Designing an antibody Fv against Psyc_0793

The target is the nucleoid-associated protein Psyc_0793, or possibly one domain of it: MNIQALMQQAQTMQKKVEANVENAKKDLANKEVHAEAGSGLVKVTMTGRHVVKRLTIDPSLLEDEPDMIEDLIAAAINDAVRQADELYETTMAGATSGMGLPPGMQGMF

The starting Fv, with heavy (H:) and light (L:) chains each numbered sequentially and target residues left unprefixed, is: VH: EVQLVESGGGLVQPGGSLRLSCEASEIDFRYYTYNWVRQAPGKGLEWVSIIFVLGRTSYADSVKGRFTISRDNSKNTMYLQMNSLRAEDTAVYYCARASNVLHFGFWGQGTLVTVSS VL: QSVLTQPPSVSAAPGQKVTISCSGSSSKSGKIFVSWYQQLPGTAPKLLIYDNNKLPSGIPDRFSGSKSGTSATLGITGLQTGDEADYYCGTFDPGLGTTVFGGGTKLTVL

Predicted complex (target, then binder):
Amino acid sequence: MNIQALMQQAQTMQKKVEANVENAKKDLANKEVHAEAGSGLVKVTMTGRHVVKRLTIDPSLLEDEPDMIEDLIAAAINDAVRQADELYETTMAGATSGMGLPPGMQGMF
Amino acid sequence: EVQLVESGGGLVQPGGSLRLSCEASEIDFRYYTYNWVRQAPGKGLEWVSIIFVLGRTSYADSVKGRFTISRDNSKNTMYLQMNSLRAEDTAVYYCARASNVLHFGFWGQGTLVTVSS
Amino acid sequence: QSVLTQPPSVSAAPGQKVTISCSGSSSKSGKIFVSWYQQLPGTAPKLLIYDNNKLPSGIPDRFSGSKSGTSATLGITGLQTGDEADYYCGTFDPGLGTTVFGGGTKLTVL
């Protein structure tokens, strides 16, 4: 195998990695996380690409302390973001793990 | 594993001031709600103050007007400014993270505040 | 703050079951969420039970929680000497936006 053949193999591998990463990002858009705050008084469903699909608020919050509604919504959304970020990291690690990438490069995409 | 480390406790005279700090070991500090809980020697737990993600605060009646909770998300740190200290404020002060607001899933090891002449 | 009443102390022998009560929880909506905390001597509190009856990861299932009306119960089965501790219930106080504590119960294992 000559040096030009080795360089073409590397370029082919790079394009395969880029395609796998792009497919993983598309898959993330269809994956969901479920977060809650206040023991389920606020619930959020969010995609792996940070799109909110559902927000529910238990009416009991209006009876107890309406000022908490905003705090609980923020807590639930932040928990959903954290979960989606974990899902992204796991999914991207899976998409790049068979490609021989250095460990520090798997999250660069 | 989340770690919470309190500091700033010590001996102070009545009427004096102290500032407590709670530093969290995680980068997601800005996403969570934090509390101060105190325990006087030989006594039970007493909730003191909370700061929410959006910056709203609440205080126990026993400390309103004297204590101010704050946070600096860039330093992963919560603070308690304690003014006009009284002997009954003597306690171990714990930092606690509220998991989804309703319960305290993570606690620091506490810092002792002694208010005595 | 809400007033939560616990017995000051309970005791039982190793291997036995003990229960600790907590009364006085209430809310305008009727939705009540009770948590339980263990404080071993000389240590910070640790969450044992949340949302009335749920166990955090790492808590053995010999700890249990239940609630009936304004009263909650912590159950400990298979009692071990390492269970000697103070136990606190907590309930959400909507006026404060956070949890307030009961007076605590000292468990002695004889």

All structures and binding outcomes here are computed predictions, and none has been tested by experiment.

The first mutant changes H:tyrosine 31 to serine and L:glycine 97 to arginine, and is predicted to strengthen binding. In CDR-H1, the tyrosine only packs against Asn78, whereas H:Ser31 keeps that contact, hydrogen-bonds to Arg82 and adds backbone hydrogen bonds with both. In CDR-L3, where glycine hardly reaches Met68, L:Arg97 lies against Asp67 and Met68 and forms a salt bridge with Asp71. Either change could outweigh the contacts L:Lys28 loses with Glu63 and Asp64. This becomes the parent sequence.

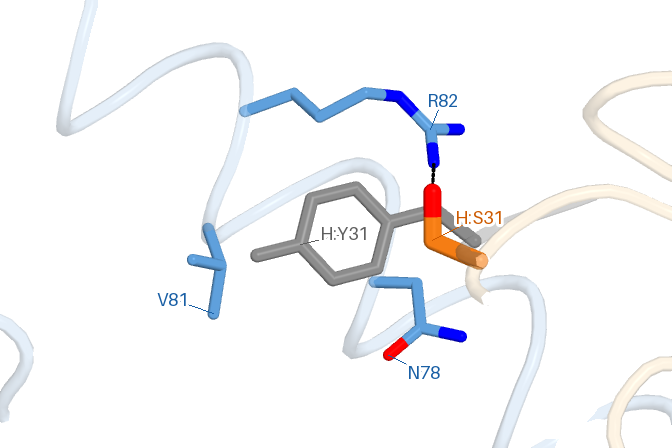
H:tyrosine 31 to serine near Asn78 and Arg82, with the old side chain gray, the new one orange and target residues blue. The close-ups each come from a single predicted structure, whose polar contacts are dashed; only those that persist from model to model count as bonds in the text.

Changing H:aspartate 28 to leucine, H:asparagine 100 to aspartate and H:leucine 102 to asparagine leaves predicted binding about the same. H:Leu28 rests on Arg82 as the aspartate does. In CDR-H3, H:Asp100 hydrogen-bonds to the backbone of Gly38 and Ser39, while H:Asn102 trades packing on that loop for a hydrogen bond to Ser39. The changes may be individually neutral or may cancel, and the parent sequence stays.

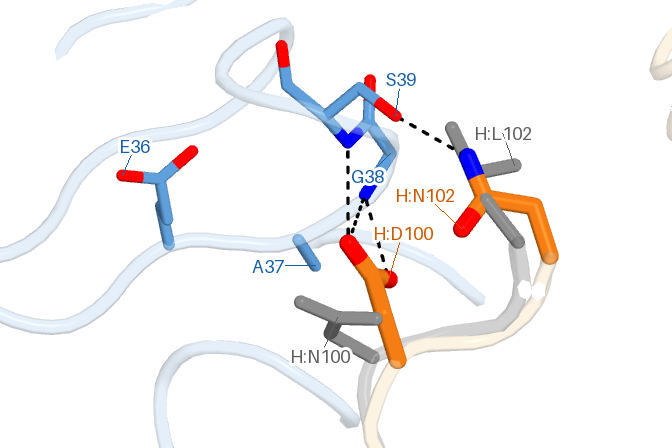
H:asparagine 100 to aspartate and H:leucine 102 to asparagine beside Ala37, Gly38 and Ser39.

H:leucine 54 to tyrosine with L:glycine 95 to asparagine gives a large predicted loss. H:Leu54, in CDR-H2, sits against Glu70 and Ala74 on a target helix, where a ring may fit poorly. L:Gly95 has no consistent contact but could matter to the shape of CDR-L3. The mutant cannot be placed reliably, so both ideas are conjecture.

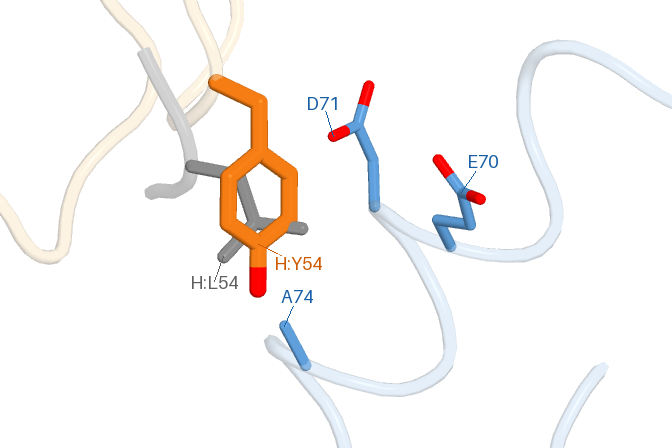
H:leucine 54 to tyrosine near Glu70, Asp71 and Ala74.

Next, H:asparagine 100 to tyrosine and L:phenylalanine 33 to tyrosine are predicted to weaken binding sharply, leaving no trustworthy model of the complex. In the parent sequence, H:Asn100 packs on Ala37 and shares a backbone hydrogen bond with Gly38, and L:Phe33 touches Ser39. Both changes add bulk against the same target loop, which may lack the room.

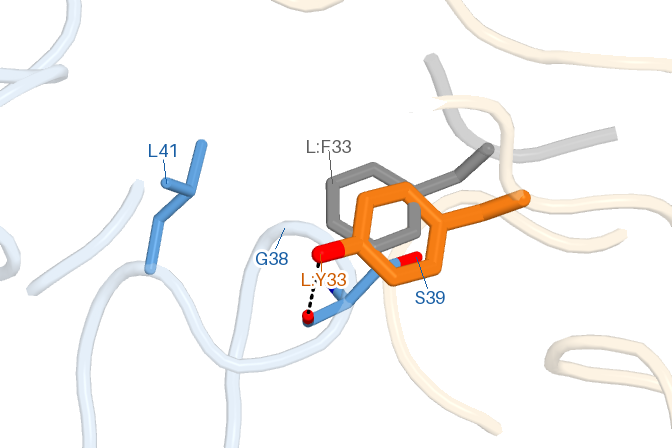
L:phenylalanine 33 to tyrosine beside Gly38, Ser39 and Leu41.

A mutant combining H:phenylalanine 52 to tyrosine, H:serine 99 to alanine and L:phenylalanine 33 to glutamine shows a predicted loss. H:Tyr52 keeps the contact with Asp71 but gives up Met68, and position H:99 remains marginal. L:Gln33 still meets Ser39, but L:Asp51 loses its hold on that serine and L:Lys31 leaves Leu41. The phenylalanines may support packing that more polar replacements disturb.

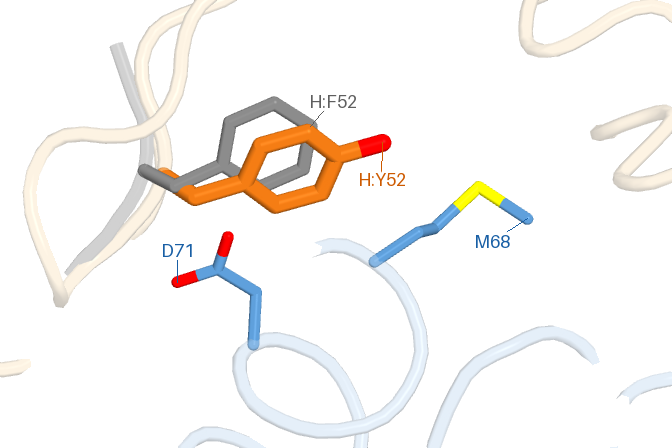
H:phenylalanine 52 to tyrosine next to Met68 and Asp71.

H:serine 31 to lysine with H:leucine 102 to isoleucine is predicted to weaken binding. The isoleucine preserves the packing on Gly38 and Ser39. The lysine touches Asn78 but lacks the serine's hydrogen bonds, and neighboring H:Tyr32 stops packing on Arg82. A long cation beside that arginine is the likelier culprit.

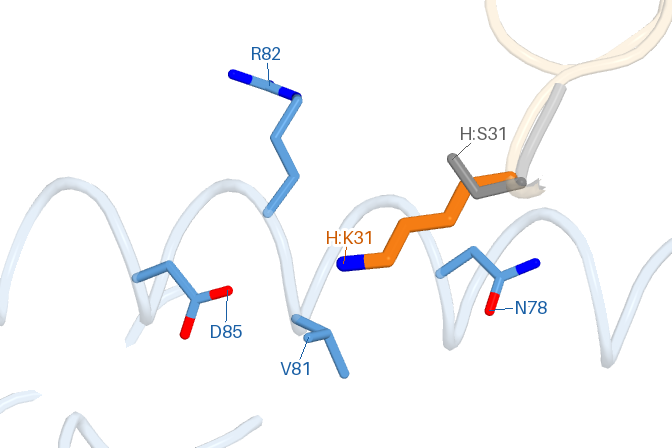
H:serine 31 to lysine near Asn78, Arg82 and Asp85.

Changing H:arginine 56 to glutamine and L:aspartate 51 to glycine brings a steep predicted loss, with no dependable binding orientation. Neutral glutamine cannot replace the salt bridges from H:Arg56 to Glu70 and Asp71. Glycine relieves the close approach of L:Asp51 to negatively charged Glu36, but removes the side chain that engages Ser39. The forfeited interactions presumably matter more than that relief.

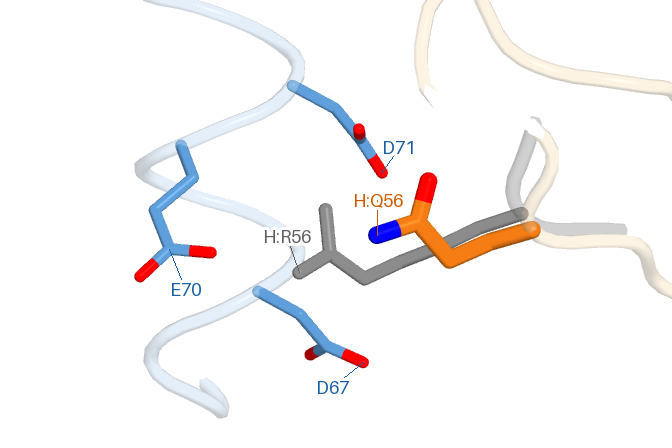
H:arginine 56 to glutamine near Asp67, Glu70 and Asp71, with the mutant overlaid on the parent's pose.

When H:serine 31 to lysine is paired with L:glycine 95 to serine, predicted binding weakens greatly. The lysine retains a backbone hydrogen bond with Asn78 but none with Arg82, and H:Tyr32 again loses its packing there. L:Ser95 merely brushes Asp64. The contacts do not explain why this loss exceeds that of the previous lysine mutant, though the loop may need its glycine.

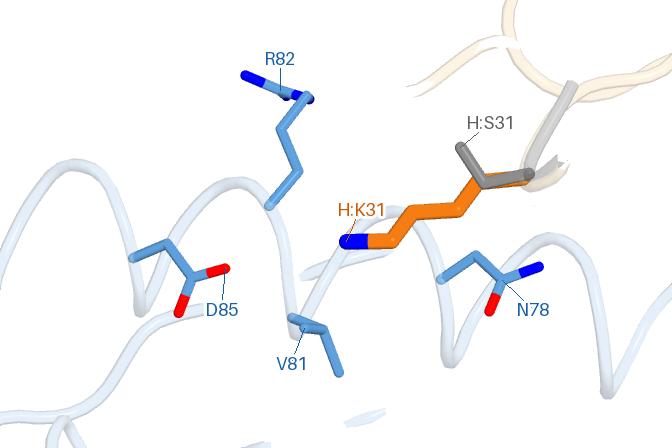
H:serine 31 to lysine, shown with Asn78, Val81 and Arg82.

H:serine 31 to threonine, H:asparagine 100 to valine and L:lysine 31 to glutamine together produce a large predicted loss. No reliable complex emerges. Threonine and valine put branched side chains where the parent sequence makes close backbone hydrogen bonds, and glutamine removes the charge that pairs L:Lys31 with Asp58. Any of these could be responsible.

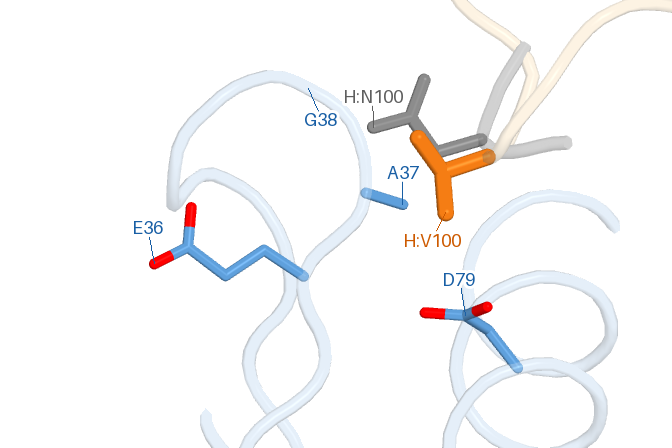
H:asparagine 100 to valine near Ala37, Gly38 and Asp79.

H:tyrosine 32 to glutamine plus H:leucine 54 to valine is predicted to weaken binding severely, and the binder's position becomes uncertain. H:Tyr32 both packs against and hydrogen-bonds to Arg82, a dual role that glutamine may fill poorly. Valine may be too short to cover Glu70 and Ala74 as leucine does.

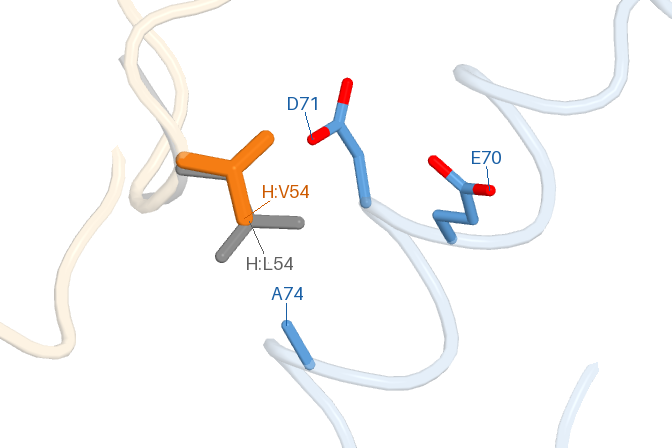
H:leucine 54 to valine near Glu70 and Ala74, with the mutant superimposed on the parent's pose.

L:lysine 31 to arginine with L:proline 94 to phenylalanine yields a predicted gain. In CDR-L1, the arginine stays on Leu41, hydrogen-bonds to Ser60 and exchanges the lysine's salt bridge with Asp58 for one with Asp64. Proline touches only Met68, whereas L:Phe94 spans Met68 and Leu41, plausibly burying more hydrophobic surface. Both changes pass into the parent sequence.

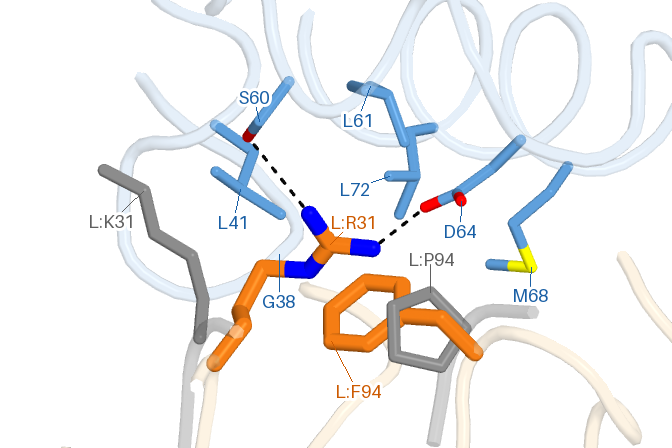
L:lysine 31 to arginine and L:proline 94 to phenylalanine among Leu41, Ser60, Asp64 and Met68.

Changing H:phenylalanine 52 to asparagine and L:phenylalanine 94 to threonine is predicted to weaken binding greatly. H:Asn52 hydrogen-bonds to Asp71 but no longer packs on it or Met68. L:Thr94 hydrogen-bonds to Asp64 and keeps Met68, but loses Leu41. Exposed hydrogen bonds, which compete with water, seem poor compensation for aromatic packing.

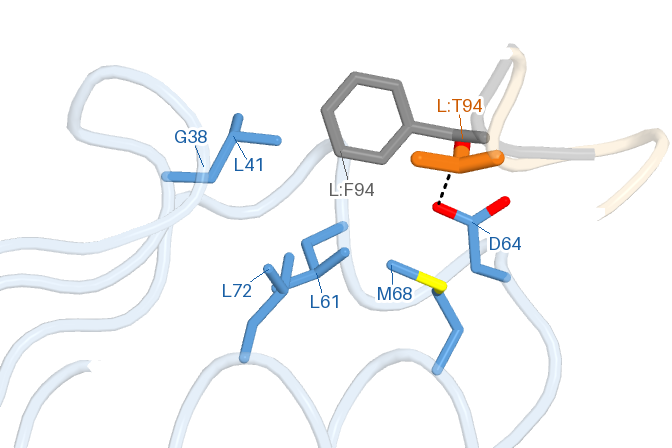
L:phenylalanine 94 to threonine near Leu41, Asp64 and Met68.

With H:leucine 54 to aspartate, L:phenylalanine 33 to tryptophan and L:glycine 95 to valine, the predicted loss is large and no convincing pose remains. Aspartate would bring negative charge up to Glu70, tryptophan could crowd Ser39, and valine would restrict a loop position that only grazes Glu65. Their effects cannot be separated.

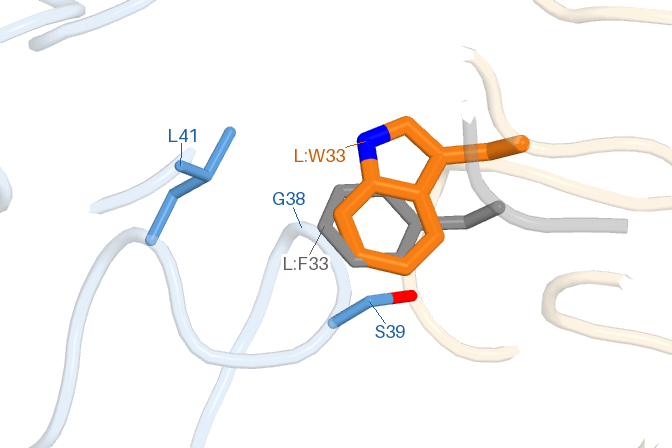
L:phenylalanine 33 to tryptophan beside Gly38, Ser39 and Leu41.

H:phenylalanine 52 to aspartate and H:valine 53 to arginine are predicted to weaken binding drastically. H:Arg53, replacing a valine that scarcely meets Asn78, forms a salt bridge with Asp71, but H:Asp52 puts a like charge beside that same residue and abandons Met68. The binder shifts. L:Lys28 picks up Asp64, while H:Asp28 and H:Ser31 lose contacts around Asn78 and Arg82. Repulsion and lost packing probably outweigh the new ion pairs.

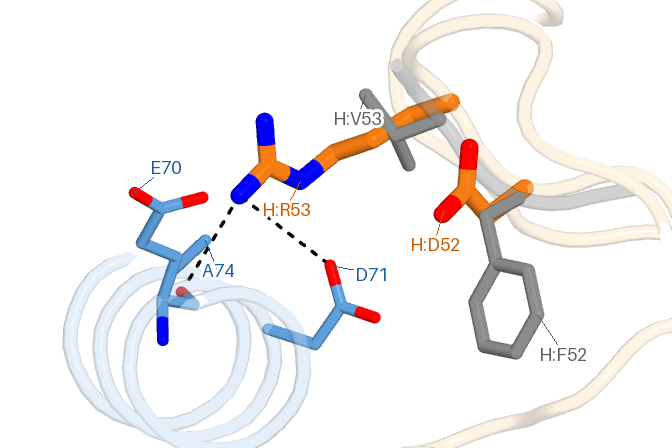
H:valine 53 to arginine and H:phenylalanine 52 to aspartate near Glu70, Asp71 and Ala74, with the parent overlaid on the new pose.

A mutant carrying H:serine 31 to lysine, H:phenylalanine 52 to arginine and H:serine 99 to glutamate gives a major predicted loss. H:Arg52 forms salt bridges with Asp67 and Asp71 but leaves Met68, and H:Glu99 finds no stable partner. H:Asp28, H:Lys31 and H:Tyr32 all lack the parent's contacts with Arg82. Matching the acidic patch apparently cannot make up for losing this end of the interface.

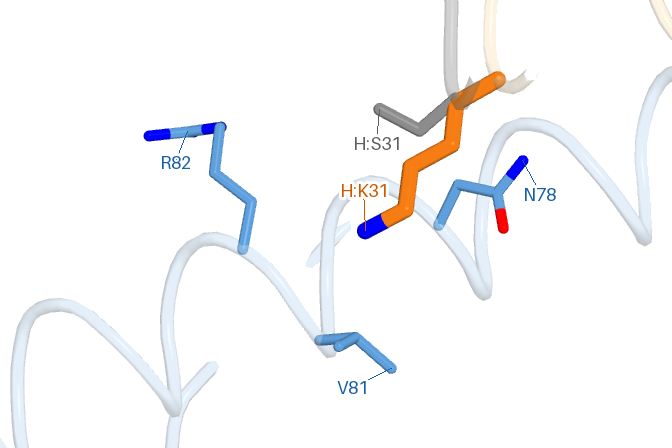
H:serine 31 to lysine next to Asn78, Val81 and Arg82.

H:asparagine 100 to aspartate, H:histidine 103 to tyrosine and L:isoleucine 32 to phenylalanine are predicted to strengthen binding. The asparagine's hydrogen bonds to Asp79 and the Glu36 backbone give way to packing on Ala37 and Gly38 and hydrogen bonds to the Gly38 and Ser39 backbone, whose amides suit a carboxylate. L:Arg31 also switches to the backbone of Ser60. Neither new ring contacts the target consistently, but they may act indirectly, and H:Asp100 appeared earlier in a mutant with no net gain. All three changes are kept.

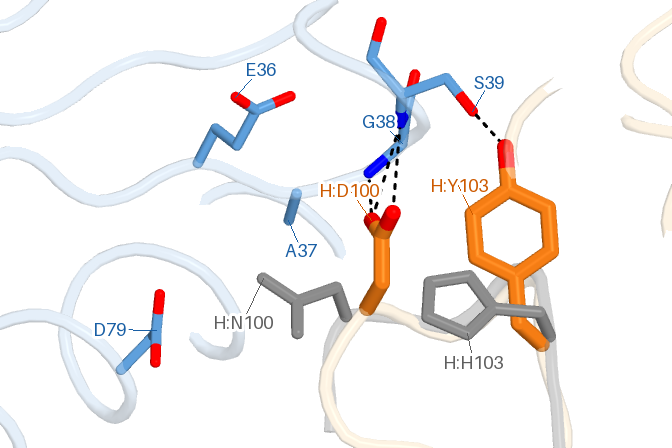
H:asparagine 100 to aspartate and H:histidine 103 to tyrosine, shown with Glu36, Ala37, Gly38, Ser39 and Asp79.

This mutant is the best overall, with a confidently modelled interface and much stronger predicted binding than the starting Fv. It carries H:Ser31, H:Asp100, H:Tyr103, L:Arg31, L:Phe32, L:Phe94 and L:Arg97, and its sequence is: VH: EVQLVESGGGLVQPGGSLRLSCEASEIDFRSYTYNWVRQAPGKGLEWVSIIFVLGRTSYADSVKGRFTISRDNSKNTMYLQMNSLRAEDTAVYYCARASDVLYFGFWGQGTLVTVSS VL: QSVLTQPPSVSAAPGQKVTISCSGSSSKSGRFFVSWYQQLPGTAPKLLIYDNNKLPSGIPDRFSGSKSGTSATLGITGLQTGDEADYYCGTFDFGLRTTVFGGGTKLTVL

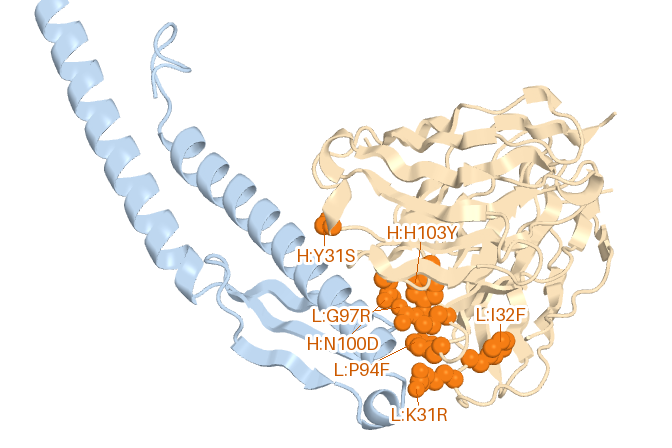
The final complex, with the target pale blue, the binder pale orange and side chains that differ from the start as orange spheres.

For this target, the predictions favor arginines facing the acidic surface: H:Arg56 at Asp67, Glu70 and Asp71, L:Arg97 at Asp71 and L:Arg31 at Asp64. They also favor hydrophobic packing alongside those charges, with L:Phe94 on Leu41, Met68 and Leu72, supported by L:Phe92 and H:Val101, and with H:Phe52 and H:Leu54 against the helix bearing Asp71 and Ala74. Asn78 and Arg82 appear best served by a small hydrogen-bonding serine at H:31 next to H:Tyr32. The loop around Gly38 and Ser39 suits a compact polar residue at H:100, aspartate in the best design, together with L:Phe33 and L:Asp51.

The predictions argue against lysine at H:31, acidic residues facing Glu70 or Asp71, bulkier side chains against the Gly38 loop, and trading phenylalanine packing for polar contacts. Every mutant replacing H:Leu54 or L:Gly95 also shows a large predicted loss. Since no change is tested alone, these preferences are inferences from combinations, best supported where the same pattern recurs.